The site posed two chemical problems at once: a strand edge whose backbone needed hydrogen-bond partners and, beside it, a largely hydrophobic surface with charged residues at its rim. The target was a bacterial transcription activator effector binding domain-containing protein from Kurthia, and the binder was a 63-residue minibinder. Nothing was measured experimentally; all structures and binding effects were computational predictions.

Target sequence: MYVRIENHHGFIIKGFRSQIVGLEDFSRARKKLLNSLDKININPRVTYGVILSPQSDMLTVEAYIAGIIGNSSMTLNGMQEVLISSGRYVIASMGNETYDVFELLTSLRDAAFFRFRQAPIVEKYIRNTETGECDIELWVPIE

Starting binder: MSYILEVERLPSGRLRFSLRRADSDEPVAIYESEDTPDEIAIVLGIISYLYKGADIRIVILEN

In silico complex, binder last:
Amino acid sequence: MYVRIENHHGFIIKGFRSQIVGLEDFSRARKKLLNSLDKININPRVTYGVILSPQSDMLTVEAYIAGIIGNSSMTLNGMQEVLISSGRYVIASMGNETYDVFELLTSLRDAAFFRFRQAPIVEKYIRNTETGECDIELWVPIE
Amino acid sequence: MSYILEVERLPSGRLRFSLRRADSDEPVAIYESEDTPDEIAIVLGIISYLYKGADIRIVILEN
Repeated sequence: MYVRIENHHGFIIKGFRSQIVGLEDFSRARKKLLNSLDKININPRVTYGVILSPQSDMLTVEAYIAGIIGNSSMTLNGMQEVLISSGRYVIASMGNETYDVFELLTSLRDAAFFRFRQAPIVEKYIRNTETGECDIELWVPIE
Repeated sequence: MSYILEVERLPSGRLRFSLRRADSDEPVAIYESEDTPDEIAIVLGIISYLYKGADIRIVILEN
């Protein structure tokens, strides 16, 4: 596991909004994104998952947006835009290993030596063309 | 369980924290931050929580 603290410029994600009831819903949302993009011959190396939570409870998932970097010329029916805020992030790189997002977020919250920003938590999936596996980063917005 | 946290200043001026078991040369985790009290406290806080109850010796690496 590699953890870094970095400042990043903001950017826009375009994607499909889903409700999350269980852990399998994250995978289902991502498959929906990839299937929808495949129909228009888009095979992105990088995809994102944007975790939207109530203002006071980052462990409650209100919604999840599976998407890609937005550009102004591409929009599929049903896509929404979400702004990933500029600022400081704790970025945890887990490589290609499966992880429990809620367990990791709980651990980071309980570490309690920083303040979370009121901004979405971001998953970044980077496809490794040599292995076909995804390297996973979790971006946690901090003050 | 006994760990060693090796702290190194990178050429960029940032800090690298390599956590390894005392009986291993392979790091189990790597942390990177700016060399500021605030970010150092964040890194040490995460490590202290994740490895609560472990014996951790801090070693500052020179060039």

In the starting model, I30 and E32 on the binder's third strand paired backbone to backbone with target M1, V3 and I5. On the binder's first helix, D38 and E39 formed salt bridges with target R88, while I42 and I46 rested against target F114. Each trial altered the baseline, meaning the best binder so far, and was compared with it.

Trial 1, I30→M + Y49→F, was predicted to improve binding and became the baseline. On the strand, M30 kept the backbone pairing and the contact with target Y2. On the helix, F49 lay against target S107, D110 and A111, as the tyrosine had. Shedding a hydroxyl may have made the ring easier to bury in this pose, but the contacts were unchanged and neither substitution could be credited alone.

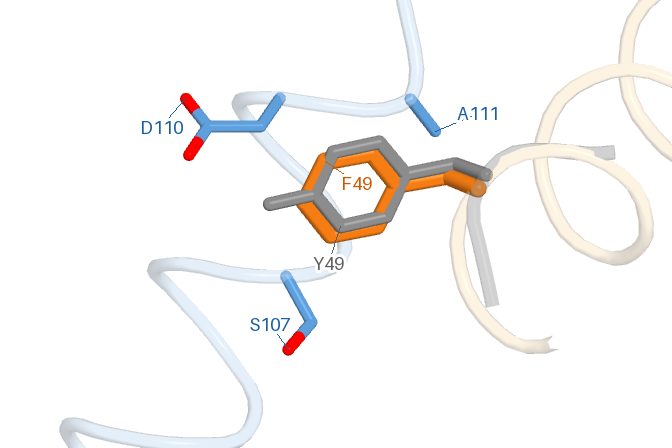
Y49→F beside target S107, D110 and A111, with the old side chain gray, the new one orange and target residues blue. The close-ups each come from a single predicted structure, whose polar contacts are dashed; the text goes by what most predictions agree on, which may be fewer bonds.

Trial 2, E39→D + K52→R, ranked worse and was dropped. The shorter acid still reached target I5 and R88, and loop position 52 had no lasting contact with either side chain. Elsewhere, binder D38 lost its salt bridge to target R88, and binder E32 drew away from target R4. Those losses might have mattered, though they could not be assigned to either substitution.

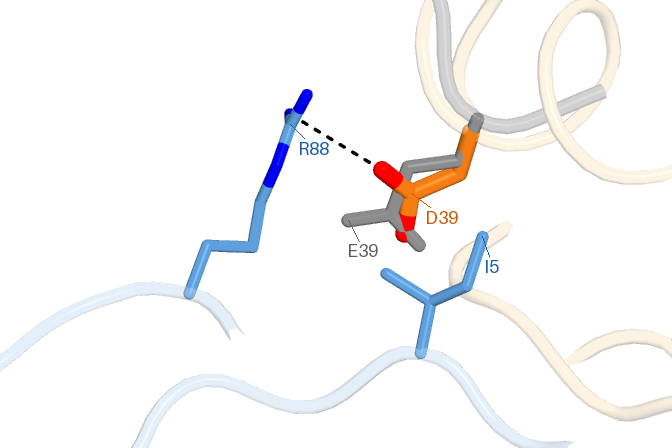
E39→D with target I5 and R88.

In trial 3, Y31→F ranked better and was carried forward. Both rings sat against target V3 from the binder's pairing strand. Valine offers a hydroxyl no side-chain partner, so a plausible reading was that phenylalanine preserved the aromatic surface at a lower cost of leaving water.

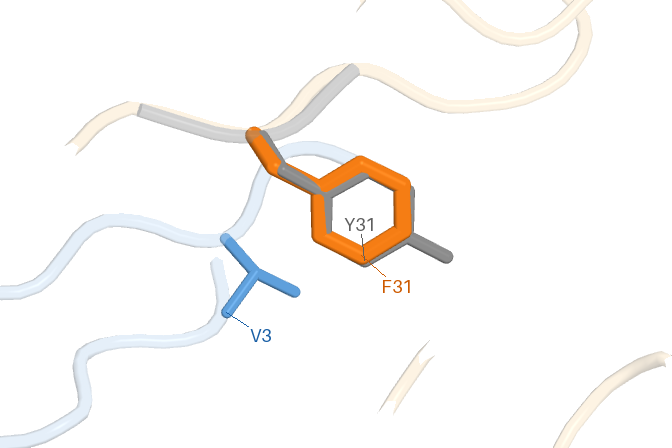
Y31→F next to target V3.

Trial 4, G45→V + F49→N, was predicted to impair binding and was not kept. V45 added helix contacts with target A111 and F113, which glycine had only grazed, but N49 scarcely reached target S107, D110 and A111. Losing the ring may have outweighed the gain, or the beta-branched valine may have fitted the helix poorly.

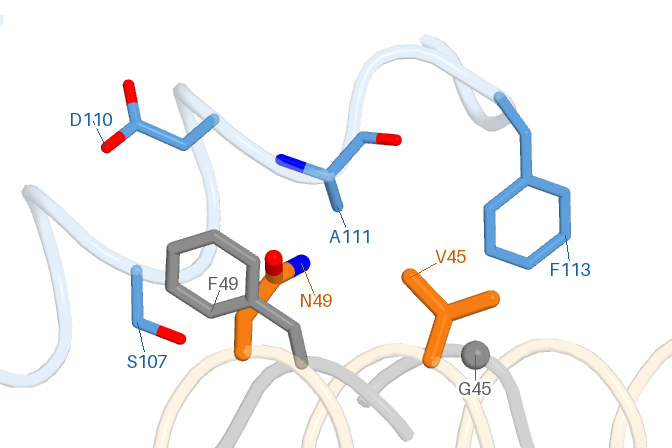
G45→V + F49→N among target S107, D110, A111 and F113.

With E39→I + I42→V, trial 5 ranked far worse, leaving the baseline in place. Binder E39 had supplied a salt bridge to target R88, and binder I42 had covered target I5 and F114. The variant could not be placed reliably, so its contacts were unknown. Removing the charge while shrinking a hydrophobic neighbor probably undermined this end of the helix.

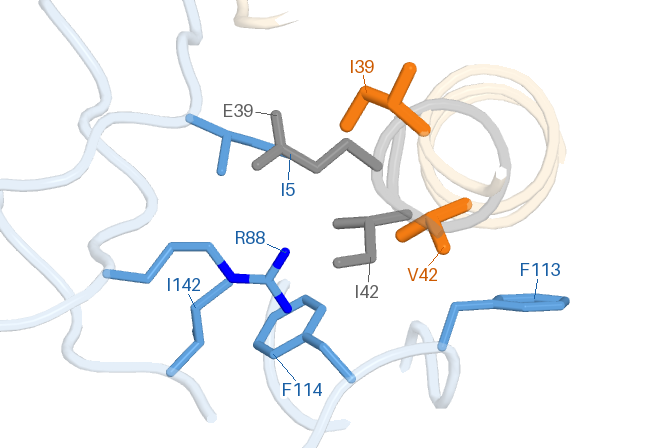
E39→I + I42→V laid onto the earlier pose, with target I5, R88, F113, F114 and I142.

Trial 6 combined E39→D + I46→Y + L50→F and ranked better; all three entered the baseline. Binder I46 had touched target L108 and F114, whereas Y46 spanned target strand residues V3 and V90 and target helix residues L104 and L108. Binder L50 had hardly met the target, but F50 settled against target M1, M94, Y99 and L104. The larger rings appeared to fill hydrophobic space that the aliphatic side chains had left open, although no substitution was isolated.

The binder's strand also closed on target M1, through a backbone hydrogen bond from V28 and contacts from A29 and F31. Binder D39 held the salt bridge to target R88 while binder D38 lost its own, so that loss, also seen in trial 2, was compatible with a predicted gain.

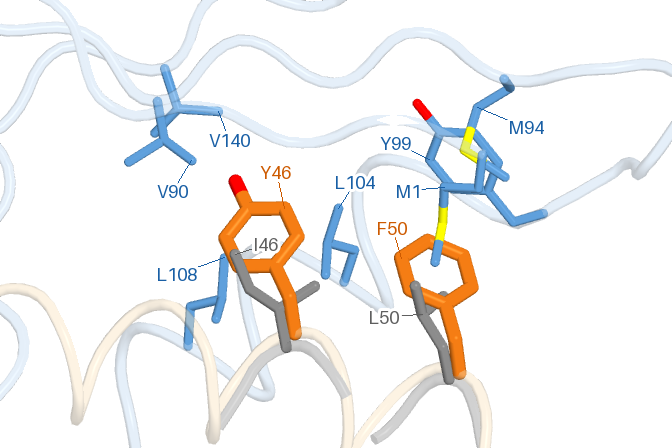
I46→Y + L50→F, the old binder laid onto the new pose, with target M1, V90, M94, Y99, L104 and L108.

In trial 7, F49→V was predicted to impair binding, and phenylalanine stayed. By now the ring lay along target E103, L104 and S107; valine met target S107 and L108 instead. Binder Y46 also lost target L104, and binder F50 lost target Y99, suggesting that a large ring at position 49 helped seat its aromatic neighbors.

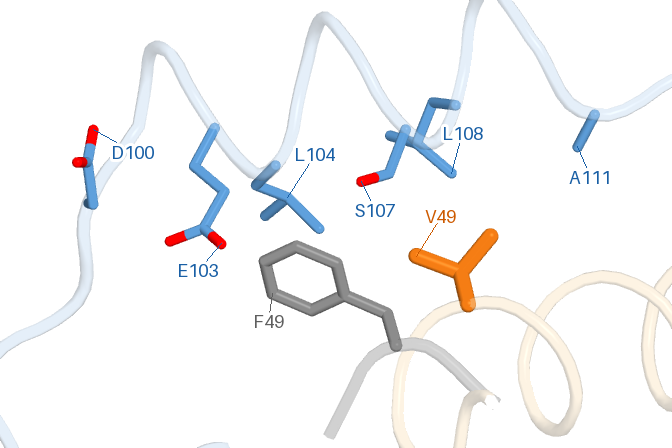
F49→V near target E103, L104, S107 and L108.

Trial 8, F50→W, ranked far worse and was discarded. Phenylalanine had fitted among target M1, M94, Y99 and L104, while tryptophan yielded no dependable model of the complex. The indole was probably too bulky for a space that leucine had underfilled.

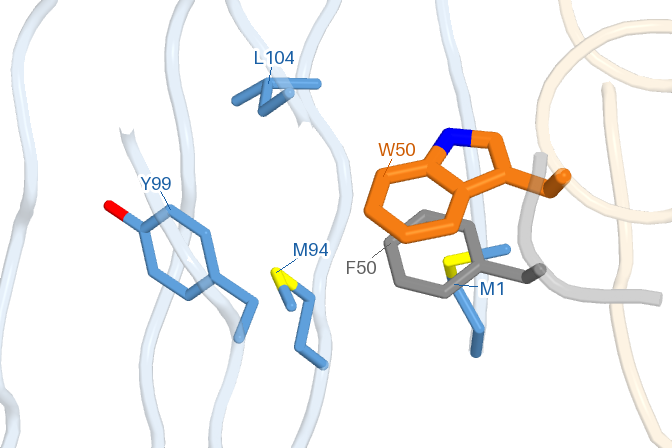
F50→W among target M1, M94, Y99 and L104.

M30→I + Y46→L, in trial 9, ranked worse and was set aside. I30 preserved the strand contacts, but L46 only skimmed the surface and no longer reached target V90 or L104. Binder I42 lost target V90, and binder F49 shifted from target E103 back toward target D110 and A111. The changes clustered on the helix, pointing to the missing ring as the likelier cause.

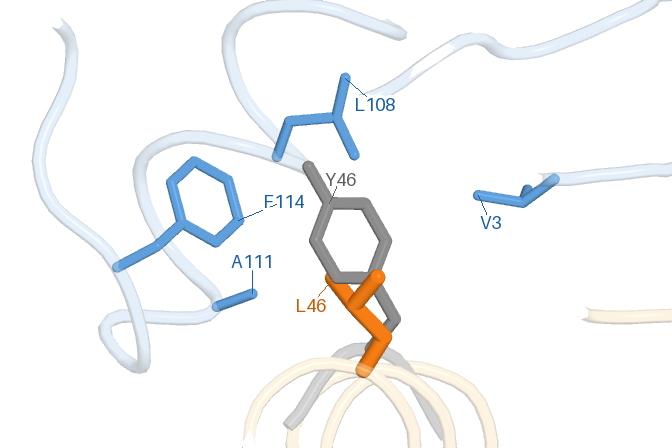
Y46→L, the old binder laid onto the new pose, with target V3, L108, A111 and F114.

Trial 10, F31→Q + Y46→F + Y51→W, was predicted to impair binding severely and was rejected. Binder F31 and loop residue Y51 had both touched target M1, and binder F31 and Y46 had shared target V3. No trustworthy pose remained. A polar glutamine in that hydrophobic cluster was one suspect, but the lost hydroxyl and the larger loop ring could not be excluded.

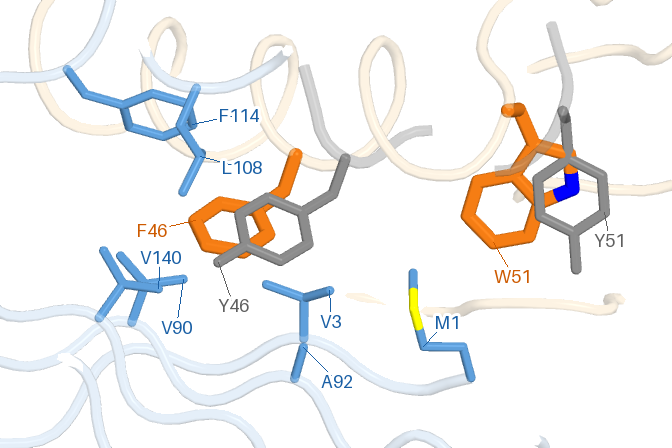
Y46→F + Y51→W with target M1, V3, V90, A92 and L108.

In trial 11, E32→I + S33→Q ranked far worse, and the baseline stood. Besides pairing through its backbone, binder E32 had hydrogen-bonded to target Y2; binder S33 had merely brushed target I5. The variant's placement was uncertain. Isoleucine suits strands in general, but its side chain cannot hydrogen-bond, which may have been costly here.

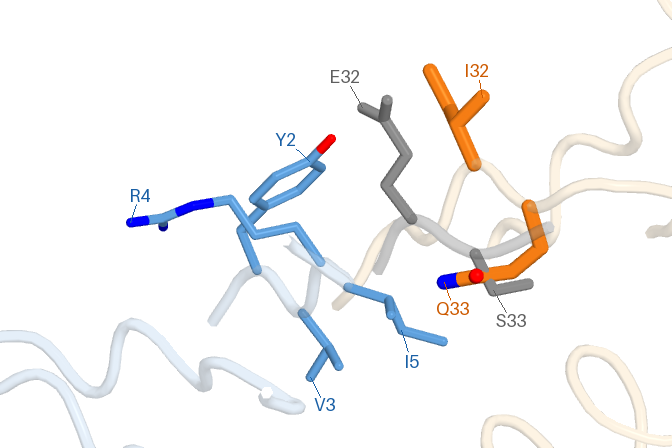
E32→I + S33→Q along target Y2, V3, R4 and I5.

Trial 12, E32→I + A41→T, also ranked far worse and was dropped. Binder A41 had leaned on target F113 from the helix, and again no reliable complex emerged. Two large setbacks sharing E32→I implicated the loss of glutamate, although that substitution was never tested alone.

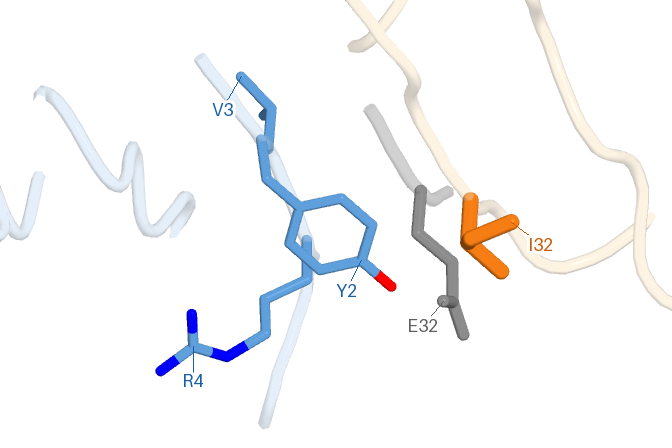
E32→I opposite target Y2, V3 and R4.

In trial 13, A41→R left predicted binding essentially unchanged, so alanine was retained. Arginine touched target F113 just as alanine had, and its charge found no salt-bridge partner. The position seemed open enough to accommodate a long side chain without rewarding it.

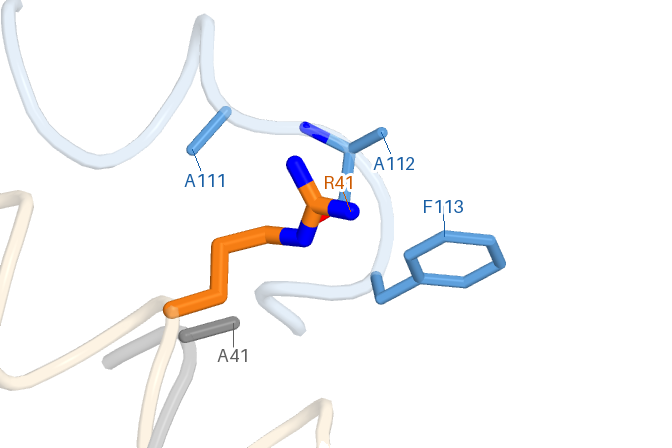
A41→R beside target A111, A112 and F113.

Trial 14, M30→I alone, ranked about level with the baseline and was not adopted. Both residues paired with target M1 and V3 and touched target Y2, against which binder E32 now also rested. Hydrogen bonding at position 30 belonged to the backbone, which probably explained why either hydrophobic side chain served.

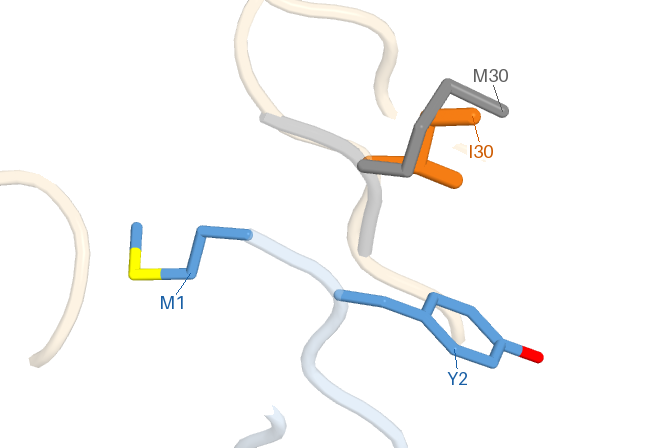
M30→I with target M1 and Y2.

For trial 15, M30→I + A41→S + K52→R made no appreciable difference to the ranking, and none was kept. The strand pairing persisted, S41 let go of target F113, and binder R52 remained without a stable partner. The alanine contact therefore looked dispensable, adding to the suspicion that E32→I had driven the outcome of trial 12.

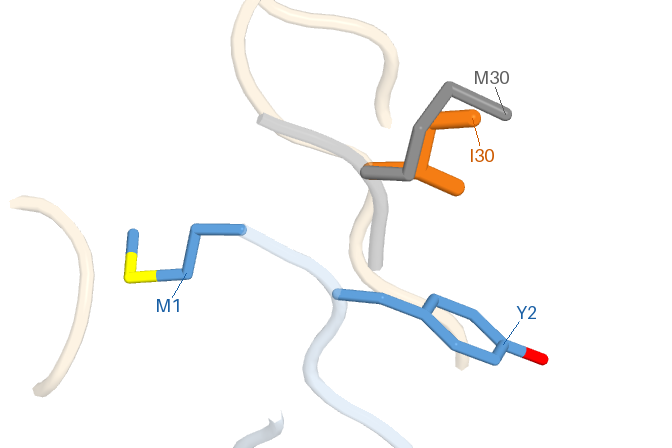
M30→I alongside target M1 and Y2.

Trial 16, Y46→E, was predicted to impair binding greatly, and tyrosine stayed. Its ring had been surrounded by target V3, V90, L104 and L108, whereas the glutamate variant had no credible pose. Those side chains could not compensate a buried charge, so the substitution likely added a desolvation penalty to the loss of packing.

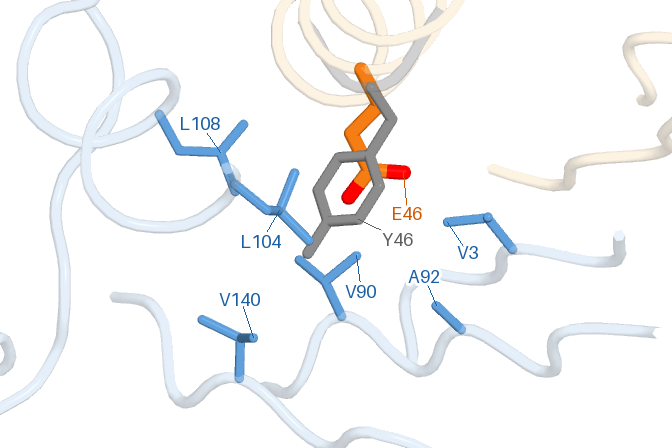
Y46→E laid onto the earlier pose, with target V3, V90, L104 and L108.

In trial 17, M30→I + F49→Y ranked better and became the baseline. I30 kept the strand pairing. Y49 still lay against target E103 and L104 and added a hydrogen bond to the backbone of target D100. Binder F50 exchanged target L104 for target E97, while binder R14 and E32 lost their hydrogen bonds to target I5.

Because M30→I alone had been neutral, tyrosine was the likely source of the gain. This pair exactly reversed trial 1, yet both trials were predicted to improve binding. The intervening substitutions had brought position 49 to a different part of the target, where the hydroxyl had a partner.

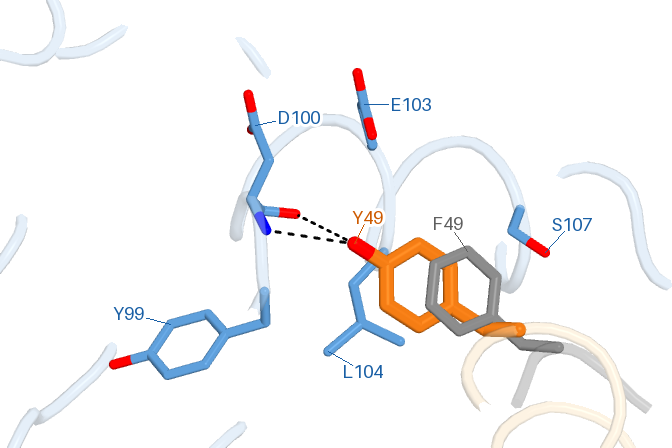
F49→Y near target Y99, D100, E103, L104 and S107.

Trial 18, A29→I + F31→L, ranked far worse and was discarded. I29 still touched target M1, but binder L31 kept only target V3, and the binder adopted a different pose. A ring spanning both target residues may have helped position the strand, though the added bulk at position 29 could also have displaced it.

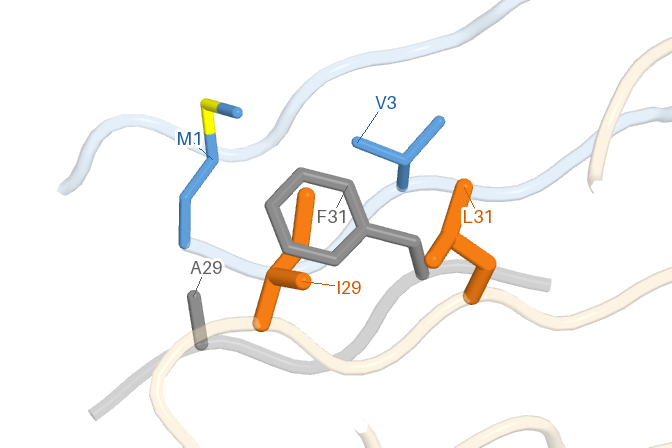
A29→I + F31→L against target M1 and V3.

In trial 19, A41→R ranked about the same and was not carried forward. Alanine had only a glancing contact with target F113 in this baseline; arginine made a fuller one, and binder I42 gained target I142. The extra contacts brought no predicted benefit, consistent with the tolerance seen in trials 13 and 15.

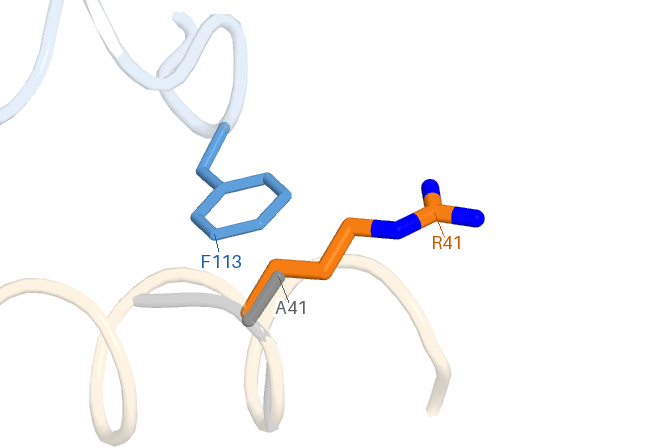
A41→R next to target F113.

The best design overall came from trial 17. It ranked far better than the start, had a confidently predicted interface, and carried the net substitutions Y31→F + E39→D + I46→Y + L50→F.

Final binder: MSYILEVERLPSGRLRFSLRRADSDEPVAIFESEDTPDDIAIVLGYISYFYKGADIRIVILEN

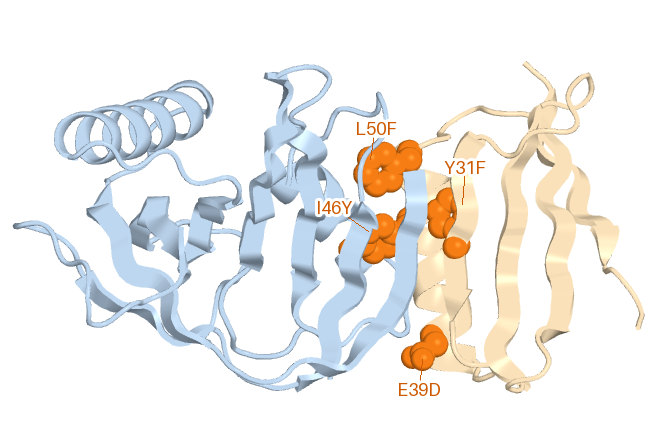
The final complex, with the target pale blue, the binder pale orange and side chains that differ from the start as orange spheres.

The predictions favored a binder strand paired with target M1 and V3 through the backbone of positions 28, 30 and 32. Position 30 accepted isoleucine or methionine, position 31 did best with phenylalanine over target M1 and V3, and position 32 appeared to need its glutamate hydrogen bond to target Y2. On the helix, the favored arrangement placed an acid at 39 near target R88 and isoleucine at 42, followed by three aromatics: tyrosine at 46 between the target's strands and helix, tyrosine at 49 once it could reach the backbone of target D100, and phenylalanine at 50 against target M1, M94 and Y99. Binder positions 41 and 52 offered little to gain.

Single substitutions argued against a negative charge at 46, valine at 49 and tryptophan at 50. With less certainty, combined substitutions argued against replacing the rings at 31 or 46 with smaller side chains, putting isoleucine at 32, or removing the acid at 39 while shortening the side chain at 42.